# A minibinder at the strand edge of 1,4-dihydroxy-2-naphthoyl-CoA hydrolase

An exposed β-strand poses an awkward chemical problem: its backbone offers hydrogen bonds at regular intervals, and they all look much alike. A partner has to satisfy them while its side chains cover nearby greasy surface and accommodate the charges around it. The site here, on a 1,4-dihydroxy-2-naphthoyl-CoA hydrolase from Planctomycetota, combined such a strand with a helix bearing aromatic and charged residues. Nothing was measured in the laboratory, so all structures and binding effects are computational predictions.

Target sequence: MPEVFRTQRFVEFSDTDMAGIAHFSAFFRYMESAEHALLRSLGLSVFQRLGDDDALSFPRVNVQCDYQAPVRCEDELDVAVSIERLGTKSVTYRFDISRGDTPAATGRMTSVCCRIEPGQTPVATPIPDEIADRLRPFVADE

Starting minibinder, 79 residues: FIGITVIVRDGNVTAEAEVVGETDETVTVRIEAPDGSFSLRFTRPLPADPDDDVVEAMLRRLARDAIAEARRLFANRYQ

A model of the two together, with the target as the first chain:
């Protein structure tokens, strides 16, 4: 069975609109925070220095979210992160967000591994084996 | 209200918001970028005393909010 990274988050008052329901943009922040927490737990970062003059980054290129139930200020959310697809140069994270046993949202974020050199436009590059190997336990089998 | 659609442009980012579902009490909205960079779908309560103009104004607000969030989500990668 693939591993799933789990974290928790409260809906803050500032996340809600005048109807008292969390605005859809708050869910993107929940997903981004959970993605970064997964990466930190693996000793990884969205920006990874390779040497003195270059680095890898994982710029985001796609975001999707289906909201299944409203959530309100003070609700505690469970955010489950897995990897839907680990490609040669890209990673698609899947987010399953729930309030207790009630599904609240399903989201996806796709990032592309890019090499960054001073003075140059980032160029998509294959994910190094060391990084891919750390991500692989979280990849869904189908 | 199904089918009501607005297109909002803010600089180089565009969002299309459309009502894709409706009940007596709720409306389902889809907001997408034409280039495929973001897509979201959610159901929310209908605004008070809804008519086409009220629903359209709601869609424009939601689309502008989606554009603002897209700029934040992508800004640190491709500026």

In the starting model, the binder's fourth strand paired through Ser39 and Arg41 with target Val63, Cys65 and Tyr67. The binder's helix lay across target Phe24 and Phe28 and reached target Arg60. A script chose the substitutions, all in the binder, and each step was built on and compared with the reference, the best design up to that point.

## The helix and the periphery

In step 1, Ile7Leu/Val27Ile/Tyr78Phe was predicted to be neutral. Binder positions 7 and 27 had no steady contact with the target before or after. Phe78, in the terminal loop, gained packing against target Pro122, but this brought no evident advantage, and the starting design remained the reference.

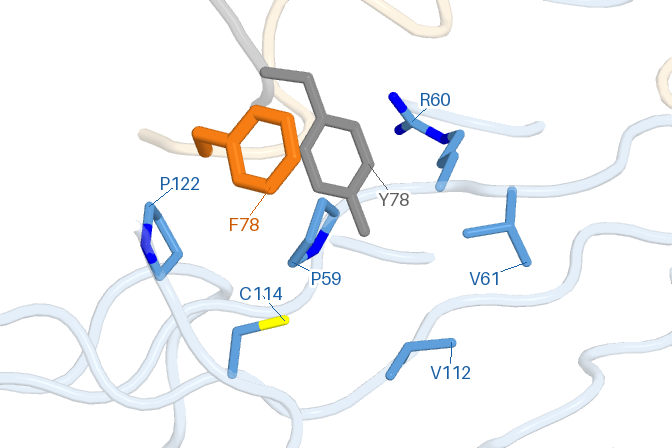
Binder Tyr78Phe with target Pro59, Arg60 and Pro122; in close-ups the old side chain is gray, the new one orange and target residues blue. In every panel, a dashed line is a polar contact in that particular model; the discussion ignores those that don't recur across predictions.

Step 2, Glu69Arg, scored far below the reference. The helical glutamate had rested on target Ser25 and Phe28, whereas the variant could not be placed reliably at all. A longer, positive side chain may have been unwelcome so near target Arg29, though without a trustworthy complex that remained an inference.

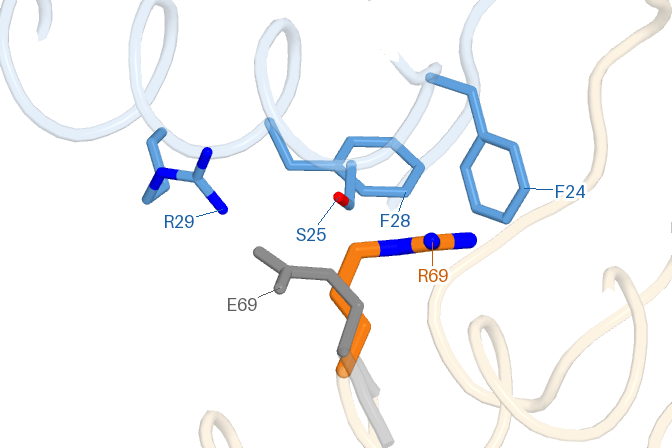
Binder Glu69Arg, laid onto the earlier pose, with target Phe24, Ser25, Phe28 and Arg29.

With Phe74Asp, step 3 was predicted to bind more weakly. The ring, near the end of the binder's helix, had covered target Arg60, Val61 and Val63; aspartate only grazed Arg60. The short carboxylate presumably could not replace that nonpolar packing, even with a positive charge nearby.

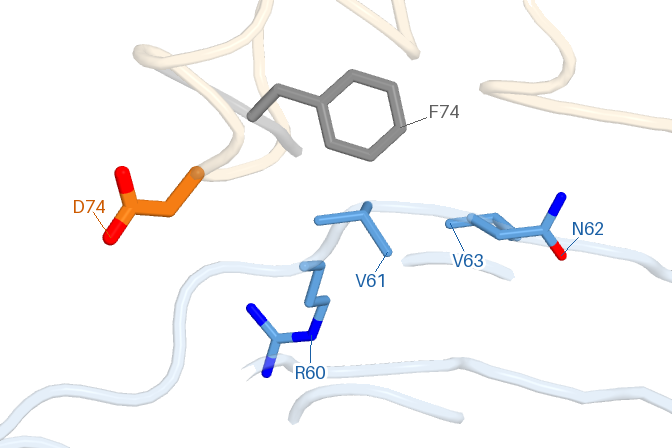
Binder Phe74Asp with target Arg60, Val61, Asn62 and Val63.

Phe42Leu/Glu69Arg/Tyr78Arg, in step 4, was far inferior by the score. Binder Phe42 had packed against target Phe24 and Tyr67, but again no dependable complex emerged for comparison. Glu69Arg had done this on its own, so little could be learned about its companions.

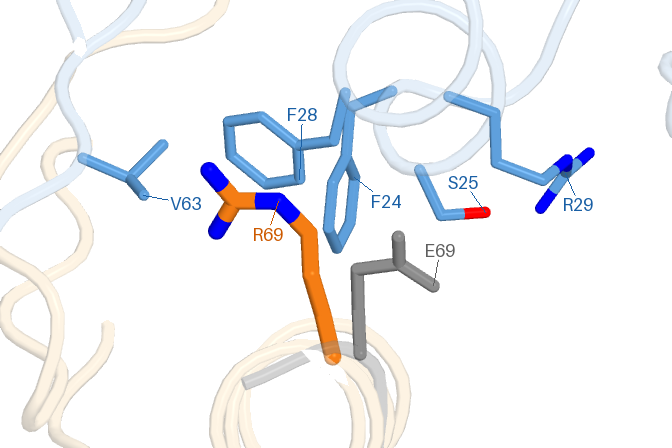
Binder Glu69Arg, laid onto the earlier pose, with target Phe24, Ser25, Phe28, Arg29 and Val63.

Step 5, Leu73Ile, scored about level with the reference and was not retained. The helical leucine had touched target Phe28, Arg60 and Val63, with a backbone hydrogen bond to Arg60. Isoleucine kept only the packing on Phe28 and Arg60, which apparently sufficed in this pose.

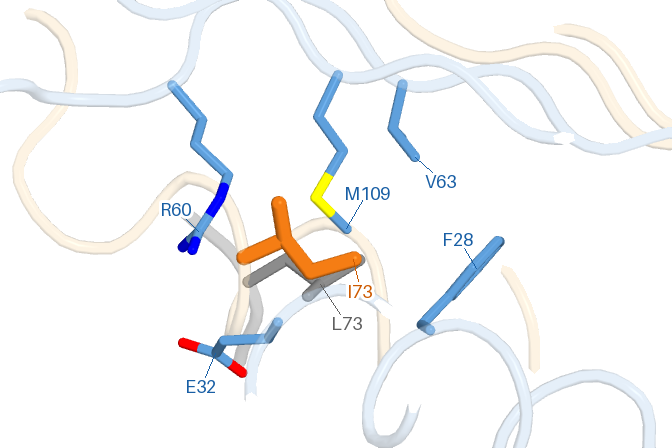
Binder Leu73Ile with target Phe28, Glu32, Arg60, Val63 and Met109.

## The paired strand and its neighbours

In step 6, Ser37Gly/Arg41Glu/Tyr78Asn was predicted to be deleterious. Binder Gly37 kept its backbone bond to target Val63 and added one to Asn62, Glu41 stayed paired with target Cys65 and Tyr67, and position 78 remained out of contact. These contacts did not explain the loss, although placing an acid near target Asp66 may have contributed.

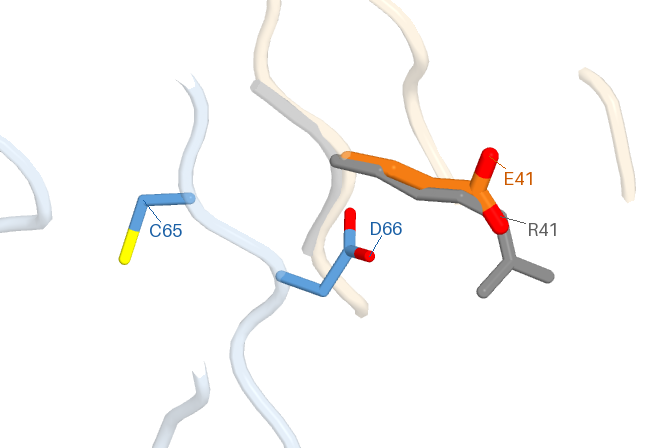
Binder Arg41Glu with target Cys65 and Asp66.

Step 7, Ser39Thr, was predicted to bind more tightly and became the reference. Serine had paired with target Val63 and Cys65; threonine paired with Val61 and Val63 and also hydrogen-bonded to Asn62. The binder's strand had thus slid by two residues, changing its register. Binder Phe38 now packed on target Val61, and binder Leu40 traded target Phe24 for Val63, while binder Gly36 and Ser37 lost their backbone bonds. Threonine's β-branch favors an extended backbone, which, together with the bond to Asn62, may have stabilized this alignment.

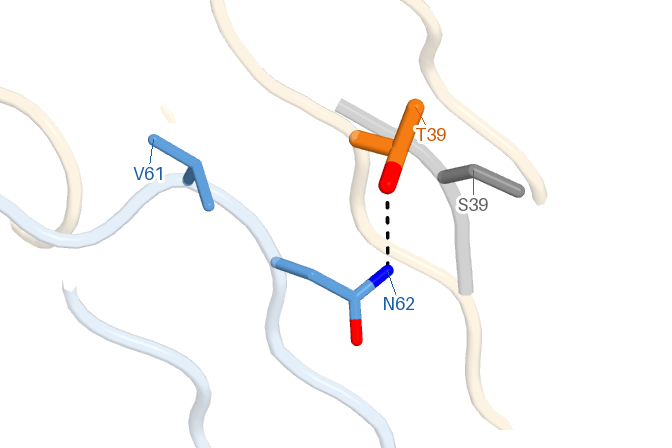
Binder Ser39Thr, the old binder laid onto the new pose, with target Val61 and Asn62.

Leu73Met, in step 8, scored far below this new reference. Methionine kept target Phe28 and packed on Arg60 and Met109, but gave up Val63 and the backbone bond to Arg60. Binder Thr39 also lost target Val61 and Asn62, which binder Ser37 took over. In this setting, the longer side chain seemed to unsettle the strand pairing.

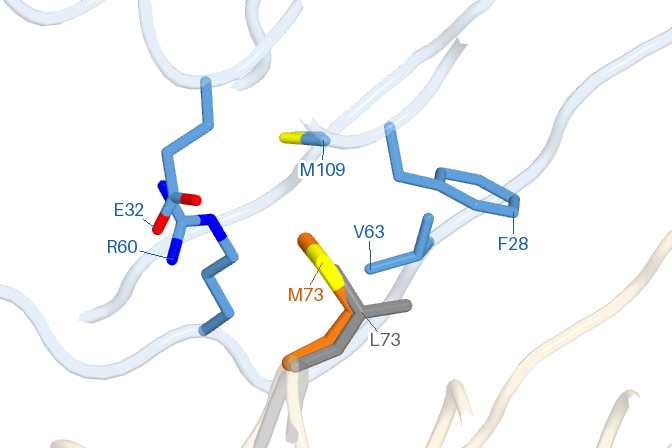
Binder Leu73Met with target Phe28, Glu32, Arg60, Val63 and Met109.

For step 9, Arg44Met was predicted to bind much more weakly. Arginine, toward the far end of the binder's strand, had lain against target Tyr67; methionine found no lasting partner. The pose shifted, and binder Gly36 and Ser37 regained their original bonds as Thr39 released target Val61 and Asn62. Contact with Tyr67 may have helped hold the register.

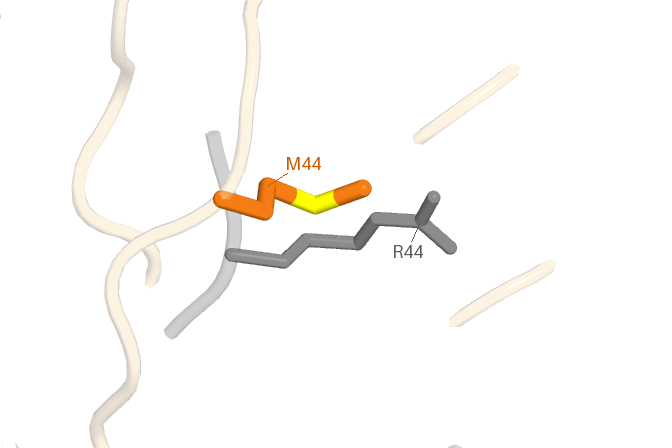
Binder Arg44Met, the old binder laid onto the new pose, with no target residue near enough to draw.

Step 10 combined Arg41Glu/Leu73Met/Tyr78Phe and was far inferior by the score. In the reference, binder Arg41 had a hydrogen bond to target Gln64 and a salt bridge to Asp66. Glutamate made neither, and the strand returned to its starting register. Binder Met73 kept the leucine's contacts and added target Met109, while Phe78 lost the tyrosine's packing on target Pro59. No single substitution could be blamed.

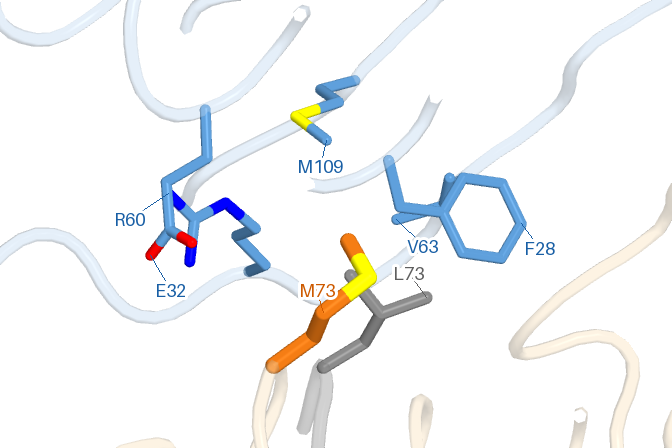
Binder Leu73Met with target Phe28, Glu32, Arg60, Val63 and Met109.

Arg41Glu/Arg44Met/Leu73Met, step 11, was predicted to be strongly deleterious. Binder Glu41 sat close to the like charge of target Asp66, Met44 was detached from target Tyr67, and Met73 merely brushed target Arg60 and Val63. With the bonds from binder Thr39 to target Val61 and Asn62 also gone, both strand and helix appeared to have loosened.

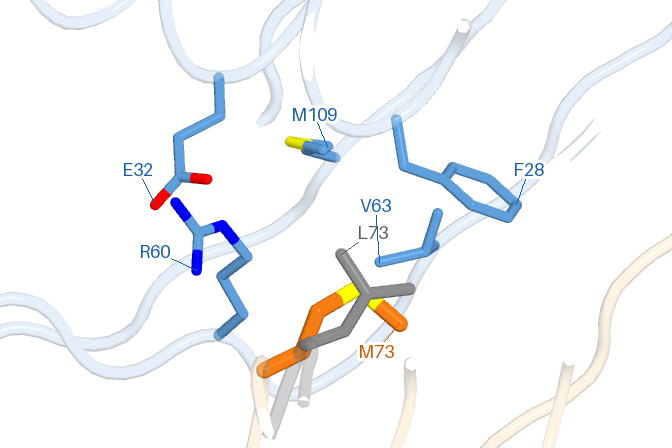
Binder Leu73Met with target Phe28, Glu32, Arg60, Val63 and Met109.

In step 12, Phe38Tyr was predicted to be neutral, leaving the Ser39Thr design as the reference. Either ring packed from the binder's strand onto target Val61, and the added hydroxyl seemed neither to help nor to interfere.

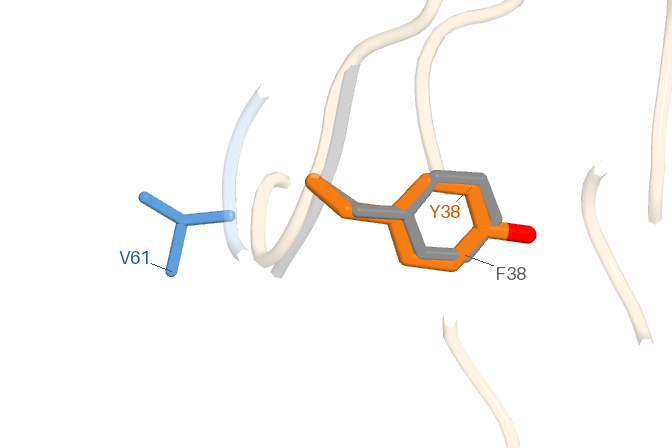
Binder Phe38Tyr with target Val61.

## The charged rim and the aromatic patch

Step 13, Arg72Lys/Leu73Ile/Arg77Met, scored far below the reference. Helical Arg72 had formed a salt bridge with target Glu32 while packing against target Arg29, despite their like charges. Lysine kept the charge but neither contact, perhaps lacking the guanidinium's reach and flat face. Binder Ile73 still packed on target Phe28, Arg60 and Val63, while Met77 lost a faint touch on target Ser57 and Ile116. The pose shifted too, so the cost could not be apportioned.

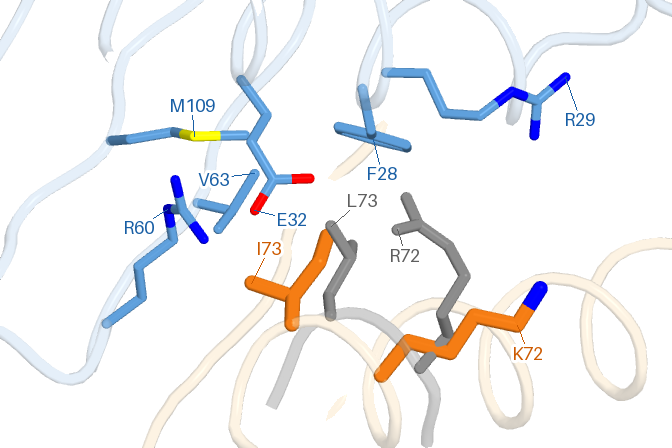
Binder Leu73Ile and Arg72Lys with target Phe28, Arg29, Glu32, Arg60, Val63 and Met109.

With Arg44Asn/Leu62Glu/Arg72Gln, step 14 was predicted to bind more weakly. Binder Asn44 left target Tyr67, helical Glu62 scarcely met the target Phe24 ring that leucine had covered, and Gln72 only skimmed target Glu32. Lost nonpolar packing and a lost salt bridge could both have mattered, and the pose again moved off the Thr39 pairing with target Val61.

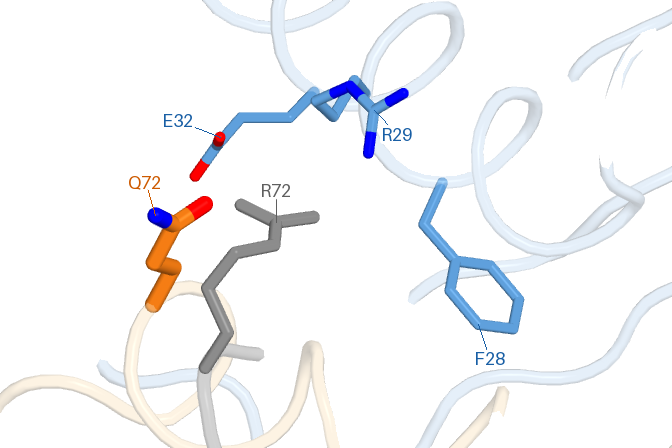
Binder Arg72Gln with target Phe28, Arg29 and Glu32.

Phe42Tyr/Phe74Glu/Tyr78Asn, in step 15, was far inferior by the score. Binder Phe42 had nestled among target Phe24, Phe28, Cys65 and Tyr67. In a different pose, tyrosine kept Phe24 and Tyr67, touched His23 and hydrogen-bonded to the backbone of target Ala22. Binder Glu74 abandoned the target stretch from Arg60 to Val63, and Asn78 left target Pro59. The new hydrogen bond probably could not offset so much lost aromatic packing.

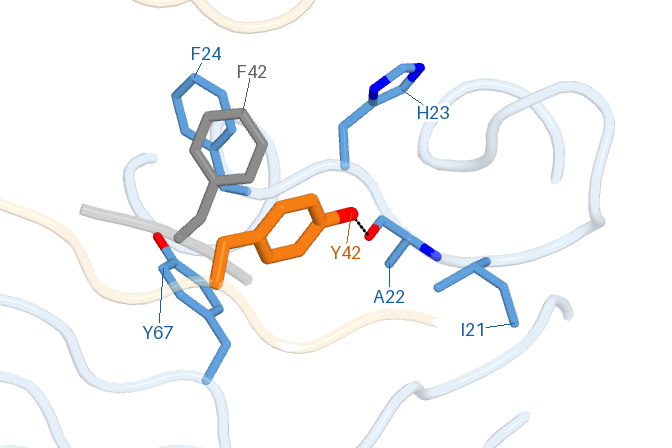
Binder Phe42Tyr, the old binder laid onto the new pose, with target Ile21, Ala22, His23, Phe24 and Tyr67.

## Along the strand edge to the terminal loop

Step 16, Arg41Glu alone, was predicted to bind much more weakly. The side-chain bonds to target Gln64 and Asp66 vanished, and the binder's backbone at this position slipped from target Val63 and Cys65 to Cys65 and Tyr67, as in the start. Charge reversal was therefore enough to undo the register, plausibly because an acid suited the neighbourhood of Asp66 poorly.

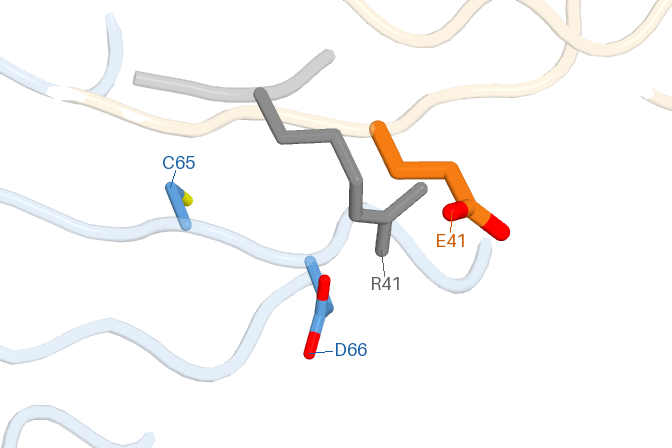
Binder Arg41Glu, the old binder laid onto the new pose, with target Cys65 and Asp66.

In step 17, Phe38Leu/Thr43Pro/Val54Ala scored below the reference. Binder Thr43 had paired with target Cys65 and Tyr67 and hydrogen-bonded to Asp66; proline only packed on Tyr67. Binder Leu38 moved from target Val61 to Phe28, and position 54 stayed clear of the target. Proline, lacking an amide hydrogen, was the likeliest cause, though it was not tested separately.

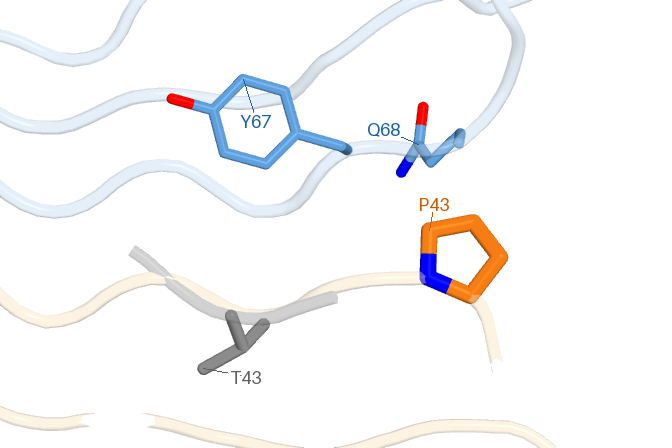
Binder Thr43Pro, the old binder laid onto the new pose, with target Tyr67 and Gln68.

Step 18, Pro34Arg/Arg44Met/Leu73Met, was predicted to be beneficial, and all three substitutions entered the reference. Binder position 34, in the third strand, had no steady target contact before or after. Met44 preserved the packing on target Tyr67, and Met73 lay on target Phe28, Glu32 and Val63 without the backbone bond to Arg60. Binder Phe38 spread onto target Arg60 and Val63 as Phe74 withdrew from them, and binder Arg41 packed on target Gln64.

Each methionine had scored far below the reference alone, yet here the Thr39 register survived. Their effects evidently depended on context. Replacing proline may have altered the binder's own backbone, but Pro34Arg was never isolated, so the gain belonged to the combination.

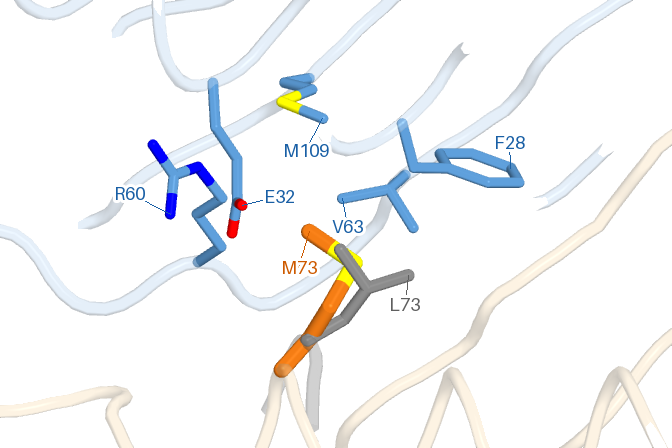
Binder Leu73Met with target Phe28, Glu32, Arg60, Val63 and Met109.

Ser37Gly/Arg41Glu/Tyr78Phe, in step 19, was predicted to be strongly deleterious. Binder Glu41 lost target Gln64 and lay near Asp66, Gly37 paired with target Val63, and Thr39 released target Val61. Binder Phe78 still packed on target Pro59, Ile116 and Pro122, but the tyrosine's hydrogen bond to target Ser57 was gone. The slippage resembled that caused by Arg41Glu alone.

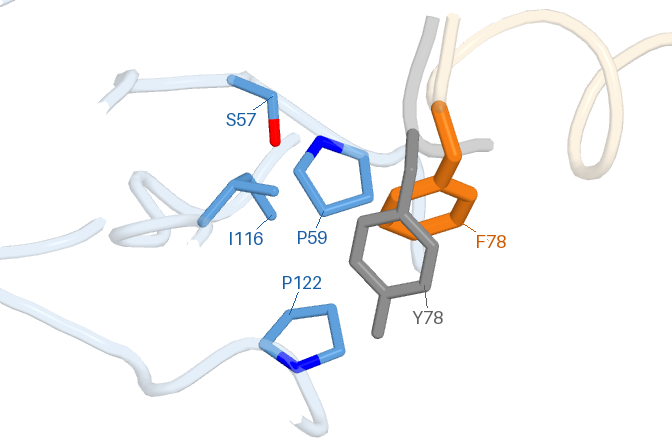
Binder Tyr78Phe with target Ser57, Pro59, Ile116 and Pro122.

## What the site asks of a binder

The best design came from step 18 and carried Pro34Arg/Ser39Thr/Arg44Met/Leu73Met. It scored far above the start, with a confidently predicted interface.

Final sequence: FIGITVIVRDGNVTAEAEVVGETDETVTVRIEARDGSFTLRFTMPLPADPDDDVVEAMLRRLARDAIAEARRMFANRYQ

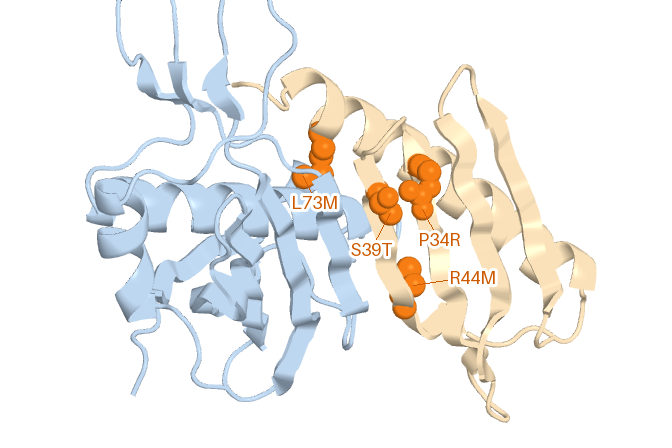
The final complex, target pale blue and binder pale orange, with side chains that differ from the start as orange spheres.

The predictions favored a strand held in one register, with binder Thr39, Arg41 and Thr43 paired along target Val61, Val63, Cys65 and Tyr67. Threonine suited position 39, while Arg41 and Thr43 supplied hydrogen bonds to target Gln64 and Asp66, respectively. The intervening side chains were nonpolar: an aromatic ring at binder 38 over target Val61, Leu40 and Phe42 against target Phe28, and a long side chain at 44 on target Tyr67.

On the helix, the favored design covered target Phe24 with binder Leu62, bonded Asp65 to target His23, and matched binder Glu69 to target Arg29 and binder Arg72 to target Glu32. Position 73 called for an aliphatic side chain against target Phe28, and binder Tyr78 capped the patch around target Pro59. Several of these preferences rested on modelled contacts or combined substitutions only.

The predictions argued against glutamate at binder 41, arginine at 69, an acid at 74 and, less certainly, proline at 43. Methionine at 44 or 73 was favored only when both accompanied Arg34. The most consistent warning sign was loss of the pairing between binder Thr39 and target Val61, even when other hydrogen bonds formed in its place.